Our target is a Tox-REase-3 domain-containing protein from Kutzneria sp., with this sequence: MGNLVKVNKPDADADKLAERIGGESRMKFENDPAGKEYDTITDRYVAETKPANFTLNKDWRRQAKAVFDMAVKTGRTPYFHFEGPPGPGVLEALKRYAERYAIEPVIDLEPLG

We start from this 91-residue minibinder: MSRLDRELADVQARVRAARSEAEIARARERLRRIARRYGVDVFNFDTPDGRGFGVLFPGDGEAPVYLTPDEDALPQLRRAFRRAVRRARAR

The two are predicted to dock like this:
């Protein structure tokens, strides 16, 4: 997938997640044909953060799938942060992707502040 | 104490005693084996610090149960597991 490249867009929540888990915020892989942007990439994780009261939607399903796919392709673990408890549909969707990709994600429910 | 109660208590005790991510992974797998024996579907996931794991029972509608070394989650785990057994029997 090539080197990581910074995405030049402000995202304070992505920056806070990077501070917590020790990586670079607002990144993409230079050779990713889809050009997907990730909130935080570390040596260990491909990571996303969502605000409080987040609910399931198809855009998020695509993002979650991309996180799992890139994590597997790059030897990383999917990391999902939620500022508040997500709805049960969100966690069940993560279960289905975890089964499909045969990898257990990290799920972080601690508020960033 | 039932067999299930003893097995779930053992999972919590293993998390409390764990000194590595590998030991946590073995505790997760032990819970999966218990769940399979009772016909219960379960989703395990890692915690950020690697010192525990979260457990979700599909269809439960409740928050996940977190097994960590710092808290006793056994009452919550028992309740969630028993609900899952009842759901599995109703199918």
């Amino acid at each position: 997938m090539g080197n990581l490249v910074k995405v030049n867009k402000p995202d304070a929540d992505a920056d806070k997640l990077a501070e917590r888990i020790g990586g670079e915020s607002r990144m993409k892989f230079e050779n990713d044909p889809a050009g997907k942007e990730y909130d935080t990439i570390t040596d260990r994780y491909v990571a996303e953060t969502k605000p409080a009261n987040f609910t399931l939607n198809k855009d998020w399903r695509r993002q979650a799938k991309a996180v799992f796919d890139m994590a597997v392709k790059t030897g990383r673990t999917p990391y999902f942060h939620f500022e508040g408890p997500p709805g049960p549909g969100v966690l069940e969707a993560l279960k289905r992707y975890a089964e499909r990709y045969a990898i257990e994600p990290v799920i972080d429910l601690e508020p960033l502040g | 104490m039932s067999r299930l109660d003893r097995e779930l208590a053992d999972v919590q005790a293993r998390v409390r005693a764990a000194r590595s991510e590998a030991e946590i992974a073995r505790a997760r797998e032990r819970l999966r084996r218990i769940a399979r024996r009772y016909g219960v579907d379960v989703f395990n996931f890692d915690t950020p610090d690697g010192r525990g794991f979260g457990v979700l029972f599909p269809g439960d509608g409740e928050a996940p149960v977190y097994l960590t070394p710092d808290e006793d989650a056994l009452p919550q785990l028992r309740r969630a597991f028993r609900r899952a057994v009842r759901r599995a029997r109703a199918r």

The site on the target pairs a helix, bearing Leu91, Glu92, Leu94 and Lys95, with a loop and strand running through Glu104, Pro105, Val106 and Ile107. It is a hydrophobic patch with charges around its rim. All the structures and binding effects here are computed estimates, and it would take experiments to confirm them. At each step we mutate the best binder so far, which I call the baseline.

Our first step is R32N+D46V, removing a positive charge from the binder's second helix and a negative one from its first strand. The starting design cannot be placed reliably on the target, so neither old residue has contacts we can name. In silico, the pair should lower affinity. The variant's placement is uncertain too, leaving the cause open, and we keep the starting design.

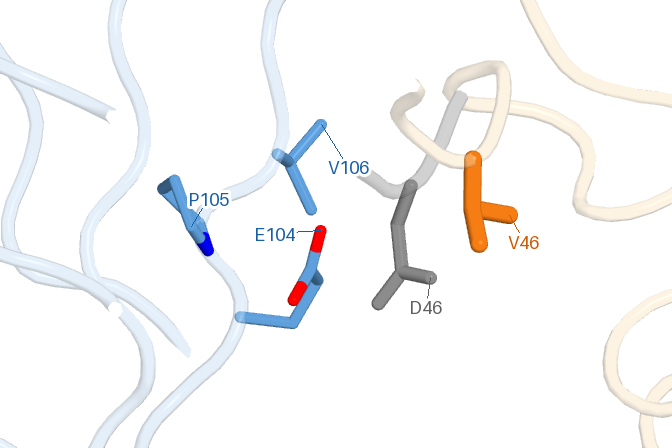
Here is D46V near target Glu104, Pro105 and Val106, with the old side chain gray, the new one orange and target residues blue. In every panel, a dashed line is a polar contact in that particular model; the text follows the consensus of the predictions, so the two can differ.

Next, F43L+D46E trades an aromatic ring for leucine and lengthens an acid, both on the first strand and both without known partners. This variant is predicted to associate less readily than the baseline. No trustworthy pose emerges, and we cannot divide the effect between the mutations.

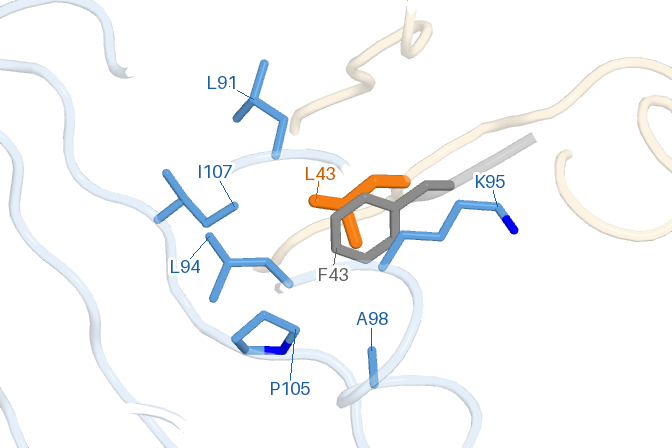
We see F43L among target Leu91, Leu94, Lys95, Pro105 and Ile107.

D41L makes an acidic loop residue hydrophobic, again with no contacts to go on. Predicted affinity worsens. The charge may be useful, though we have no dependable structure to show how.

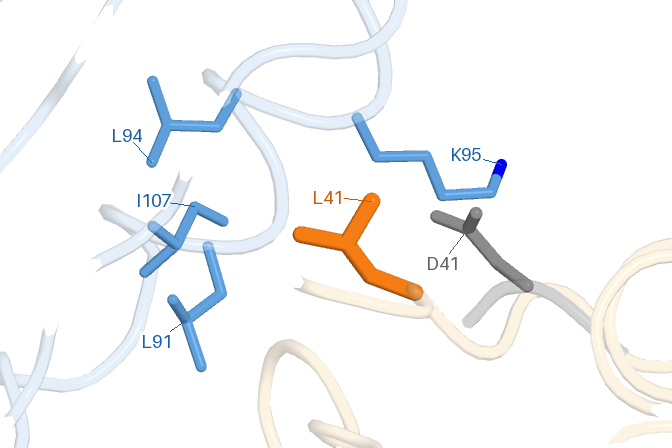
D41L appears near target Leu91, Leu94, Lys95 and Ile107, with the old binder laid onto the new pose.

R28N+R32H replaces two arginines on the second helix, their partners unknown, with shorter polar residues. In the model, this is an affinity-reducing change. The pose stays unresolved, so lost charge or reach is only a guess at the cause.

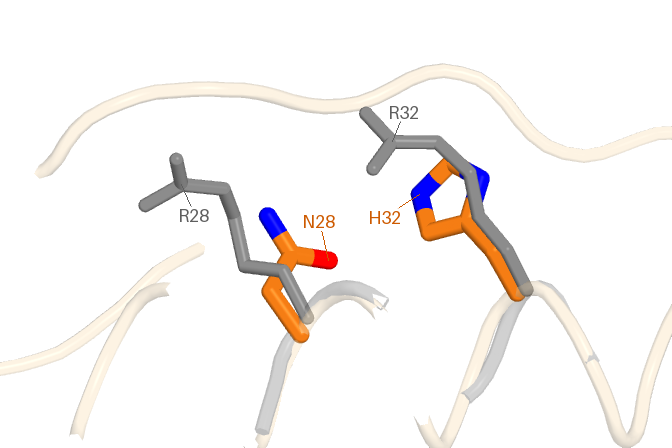
This is R28N+R32H, with the old binder overlaid on the new pose and no target residue close enough to draw.

With R28I+Y66R, the second helix gives up an arginine and the third strand gains one in place of tyrosine. Neither old residue has assignable contacts. Carrying both mutations, the binder is expected to attach less firmly, and we get no reliable geometry to explain why.

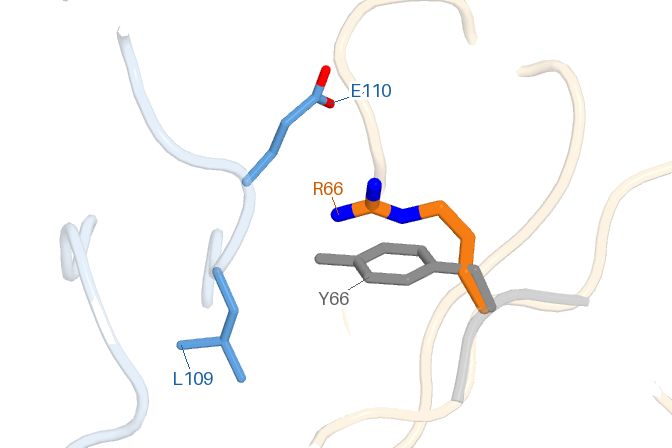
Y66R is drawn with target Leu109 and Glu110, the old binder superimposed on the new pose.

Now R28V alone puts a short, branched side chain in place of that same unplaced arginine. The result is a weaker predicted hit than the baseline. Its pose is also doubtful, but this single mutation suggests that binder Arg28 offers something valine cannot.

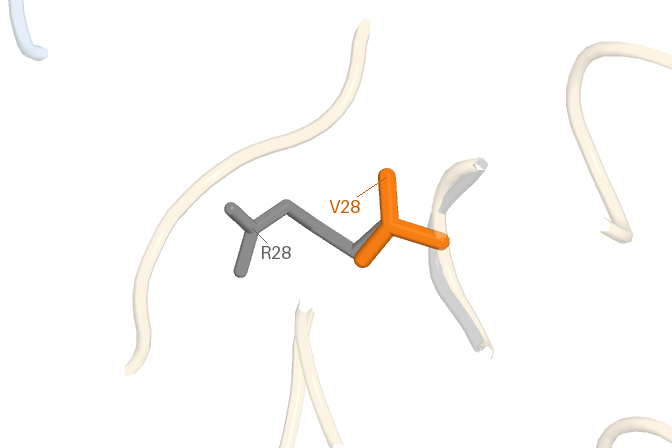
Here is R28V, with the old binder laid onto the new pose and no target residue within drawing range.

P48V swaps a loop proline, whose contacts are likewise unknown, for valine. By calculation, it should lower affinity. Proline restricts the backbone, so a looser loop is a possible reason, but there is no credible pose to check.

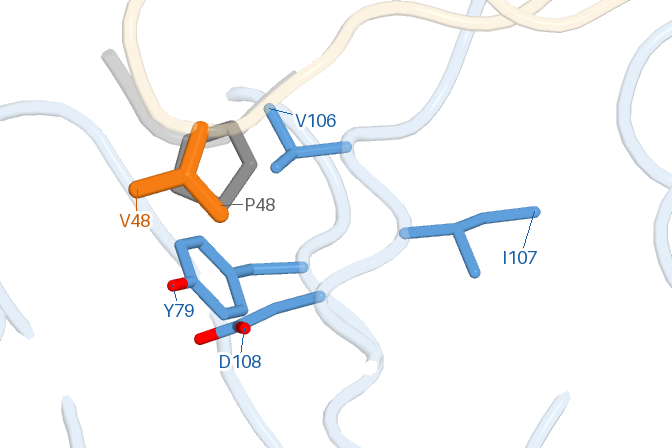
P48V is shown beside target Tyr79, Val106, Ile107 and Asp108.

Still working from the starting design and its undefined contacts, we try N44V+P58F, placing valine on the first strand and phenylalanine in a loop. The variant is predicted to associate more readily, and it becomes our baseline. We now have a pose to read. Binder Phe58 rests against target Leu91, Glu92 and Lys95, while binder Val44 only grazes target Glu104. The ring plausibly adds buried surface, and valine tends to favor strands, so either could contribute.

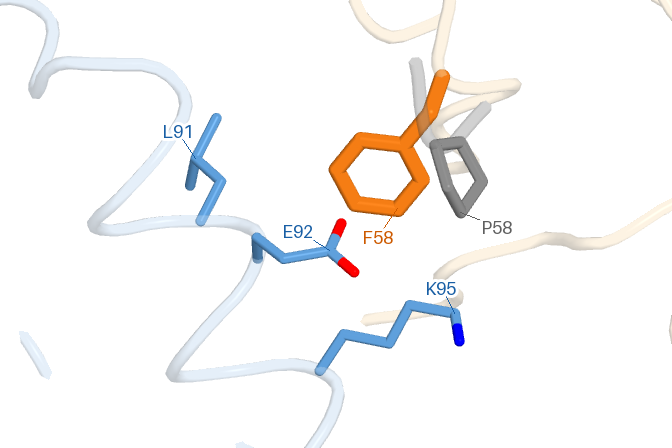
We see P58F with target Leu91, Glu92 and Lys95.

D41E lengthens binder Asp41, which forms a salt bridge with target Lys95 and lies near the like charge of target Glu99. Predicted affinity is about maintained, and the baseline stays. The glutamate keeps the bridge and also leans on that lysine, suggesting that charge matters more here than length.

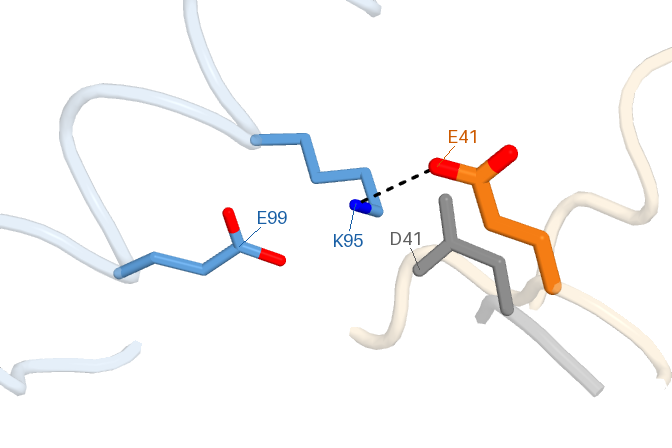
D41E appears alongside target Lys95 and Glu99.

Then comes F43W+D46I. Binder Phe43 nestles among target Leu91, Leu94, Lys95, Pro105 and Ile107. Binder Asp46 touches target Val106 and makes backbone-to-backbone hydrogen bonds with target Pro105 and Ile107. The pair is computed to be a strongly affinity-reducing change. The pose becomes unreliable. Tryptophan may be too bulky for the pocket, although the isoleucine could also be responsible.

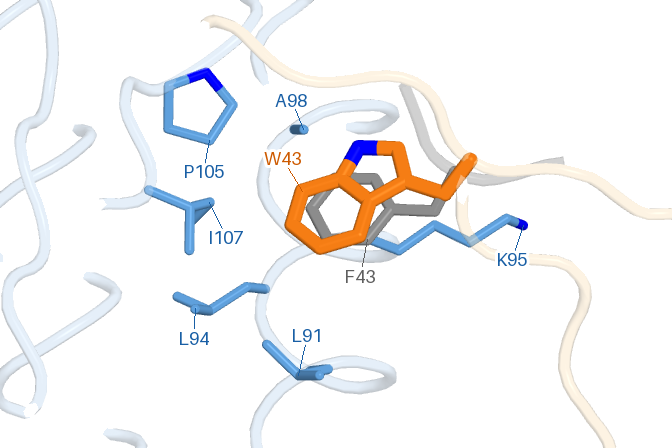
Here F43W is drawn among target Leu91, Leu94, Lys95, Ala98, Pro105 and Ile107.

F43Y adds just a hydroxyl to the ring in that same pocket. With it, the binder is expected to attach far less firmly. Again we lose a dependable pose. Burying a hydroxyl without a hydrogen-bond partner is costly, and there may be no room for it anyway.

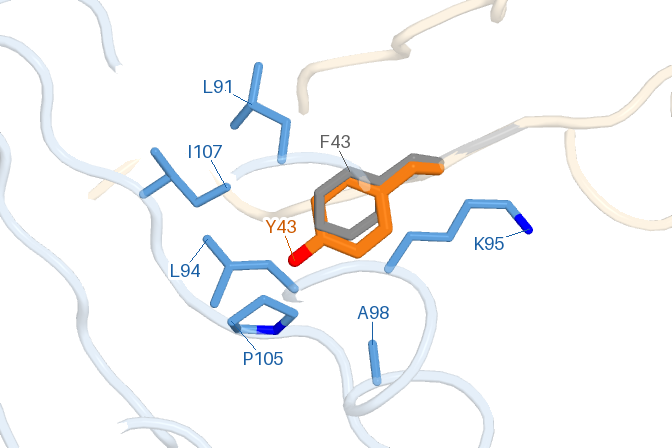
The F43Y variant is laid onto the earlier design's pose, near target Leu91, Leu94, Lys95, Ala98, Pro105 and Ile107.

E29R reverses a charge on the second helix, where binder Glu29 sits close to target Glu104. This gives a stronger predicted hit, and we carry it forward. The new arginine makes no lasting contact with the target, so the likely gain is relief from repulsion between two acids.

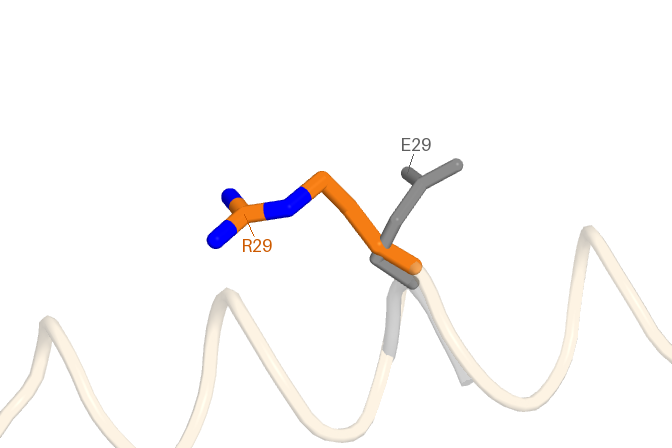
This is E29R, with no target residue near enough to be drawn.

Back on the first strand, F45L replaces a ring lying against target Pro105 and Ile107. In silico, it should lower affinity sharply. The binder can no longer be placed with confidence. Leucine is hydrophobic too, so the ring's size or flat shape probably matters, whether to the interface or to the binder's own fold.

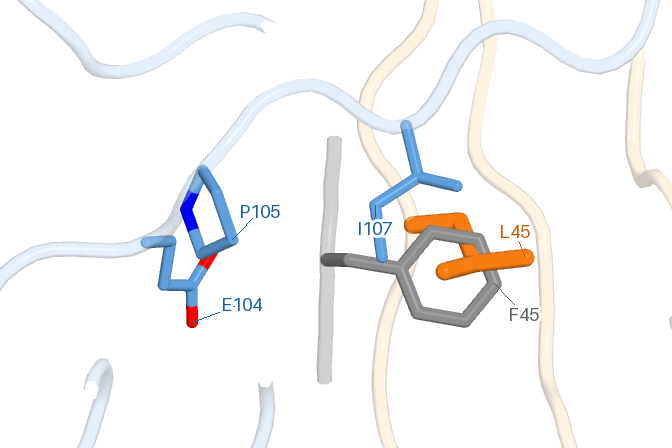
F45L is shown with target Glu104, Pro105 and Ile107.

V44N+F58P restores two starting residues. At present, binder Val44 brushes target Glu104 and Pro105, and binder Phe58 covers target Leu91, Glu92 and Lys95. The variant is predicted to associate far less readily than the baseline. The asparagine still grazes target Glu104, but the proline reaches only target Lys95. Lost coverage of the helix is a plausible cause, though the two mutations remain unseparated.

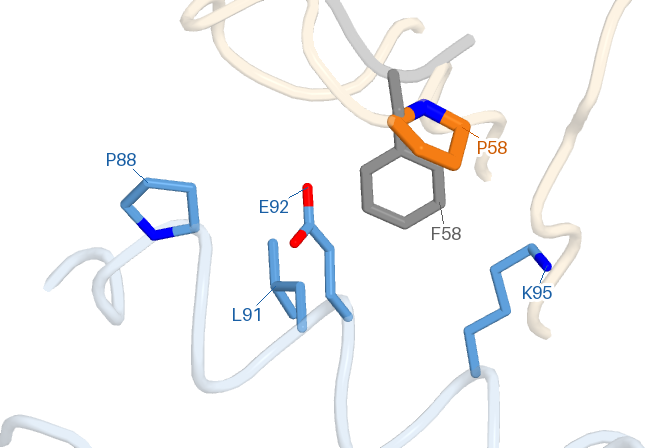
We see F58P near target Pro88, Leu91, Glu92 and Lys95.

Now take D46Q+L56Y. Binder Asp46 has its backbone bonds to target Pro105 and Ile107 and its contact with target Val106, while binder Leu56, on the second strand, touches target Leu91. Predicted affinity improves greatly, making this our baseline.

The glutamine keeps those interactions, packs against target Glu104 and Pro105, and hydrogen-bonds to the backbone of that glutamate. The tyrosine stays on target Leu91. Elsewhere, binder Val42 gains a backbone hydrogen bond to target Lys95, binder Asp41 is no longer close to target Glu99, and binder Phe45 loses touch with target Pro105. A neutral amide that donates a hydrogen bond probably suits this acidic neighborhood better than aspartate, but the tyrosine may share the credit.

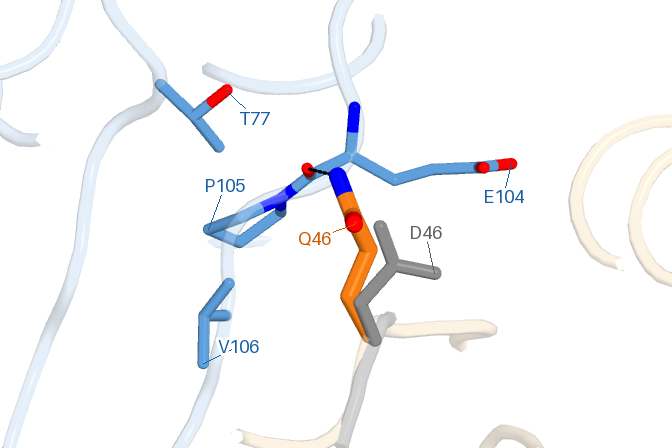
D46Q appears with target Thr77, Glu104, Pro105 and Val106.

F58L trims the loop residue lying across target Leu91, Glu92 and Lys95. In the model, this is a roughly affinity-neutral change, so we keep phenylalanine. The leucine holds target Glu92 and Lys95 but misses Leu91, and the hydrogen bond from binder Val42 disappears. Apparently neither lost contact is essential in this setting.

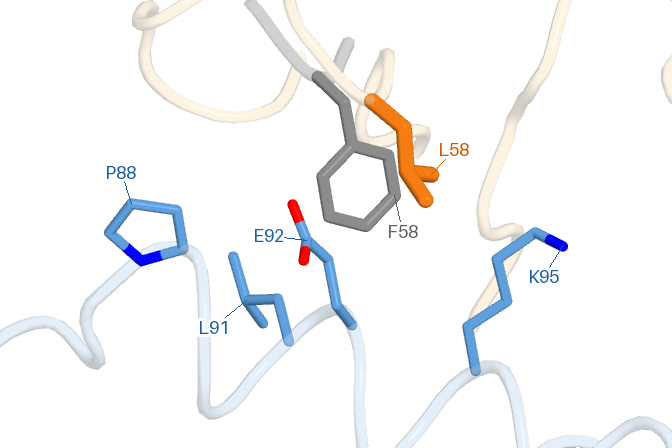
Here is F58L beside target Pro88, Leu91, Glu92 and Lys95.

Q46A+Y56L cuts back the glutamine that runs along target Glu104 to Val106, and returns the tyrosine on target Leu91 to leucine. Carrying these, the binder is expected to attach less firmly, and the baseline stands. Alanine keeps the backbone pairing and the contact with target Val106, and leucine still meets target Leu91. However, the glutamine's extra hydrogen bond and packing are gone. Binder Val42 also loses its bond, binder Asp41 again nears target Glu99, and binder Val44 settles against target Glu104. This fits a useful role for the amide without isolating it.

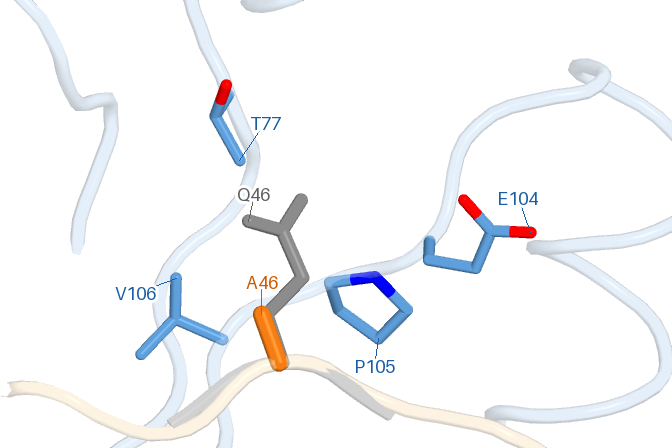
Q46A is drawn with target Thr77, Glu104, Pro105 and Val106.

The best design overall therefore carries E29R+N44V+D46Q+L56Y+P58F. It has a confidently modelled interface and is predicted to bind far better than the start. Here is its sequence: MSRLDRELADVQARVRAARSEAEIARARRRLRRIARRYGVDVFVFQTPDGRGFGVYFFGDGEAPVYLTPDEDALPQLRRAFRRAVRRARAR

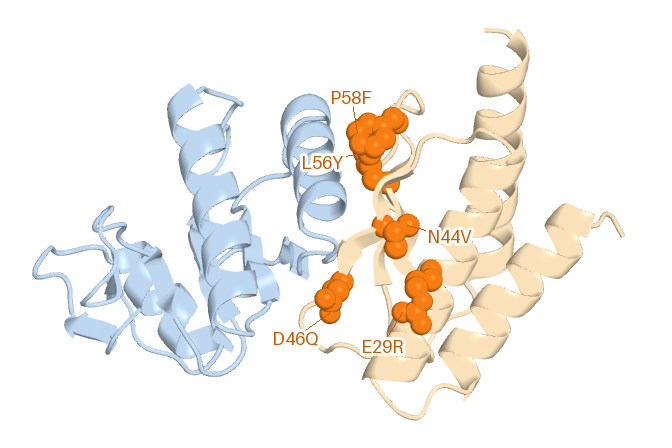
The whole final complex has the target in pale blue, the binder in pale orange and the side chains that differ from the start as orange spheres.

So what does this target want? The predictions favor a binder strand that pairs its backbone with target Pro105 and Ile107, with phenylalanines at binder positions 43 and 45 on the hydrophobic patch. They favor glutamine at 46, reaching the backbone of target Glu104, together with tyrosine at 56 on target Leu91. They also favor valine at 44 together with a sizeable hydrophobe at 58, either phenylalanine or leucine, against the target helix.

Around the rim, the predictions favor complementary charges. In the final model, an acid at binder position 41 meets target Lys95, binder Arg28 and Arg32 both bridge to target Glu104, and binder Glu21, which we never vary, bridges to target Arg44. Binder Pro48 rests on target Tyr79, Val106 and Asp108. In hindsight, these contacts may explain several of the early losses.

The predictions argue against stripping those arginines or that proline, making binder position 41 hydrophobic, or leaving an acid at 29 facing target Glu104. Above all, they argue for care at the center, where one added hydroxyl at binder position 43, or leucine at 45, brings a large computed loss.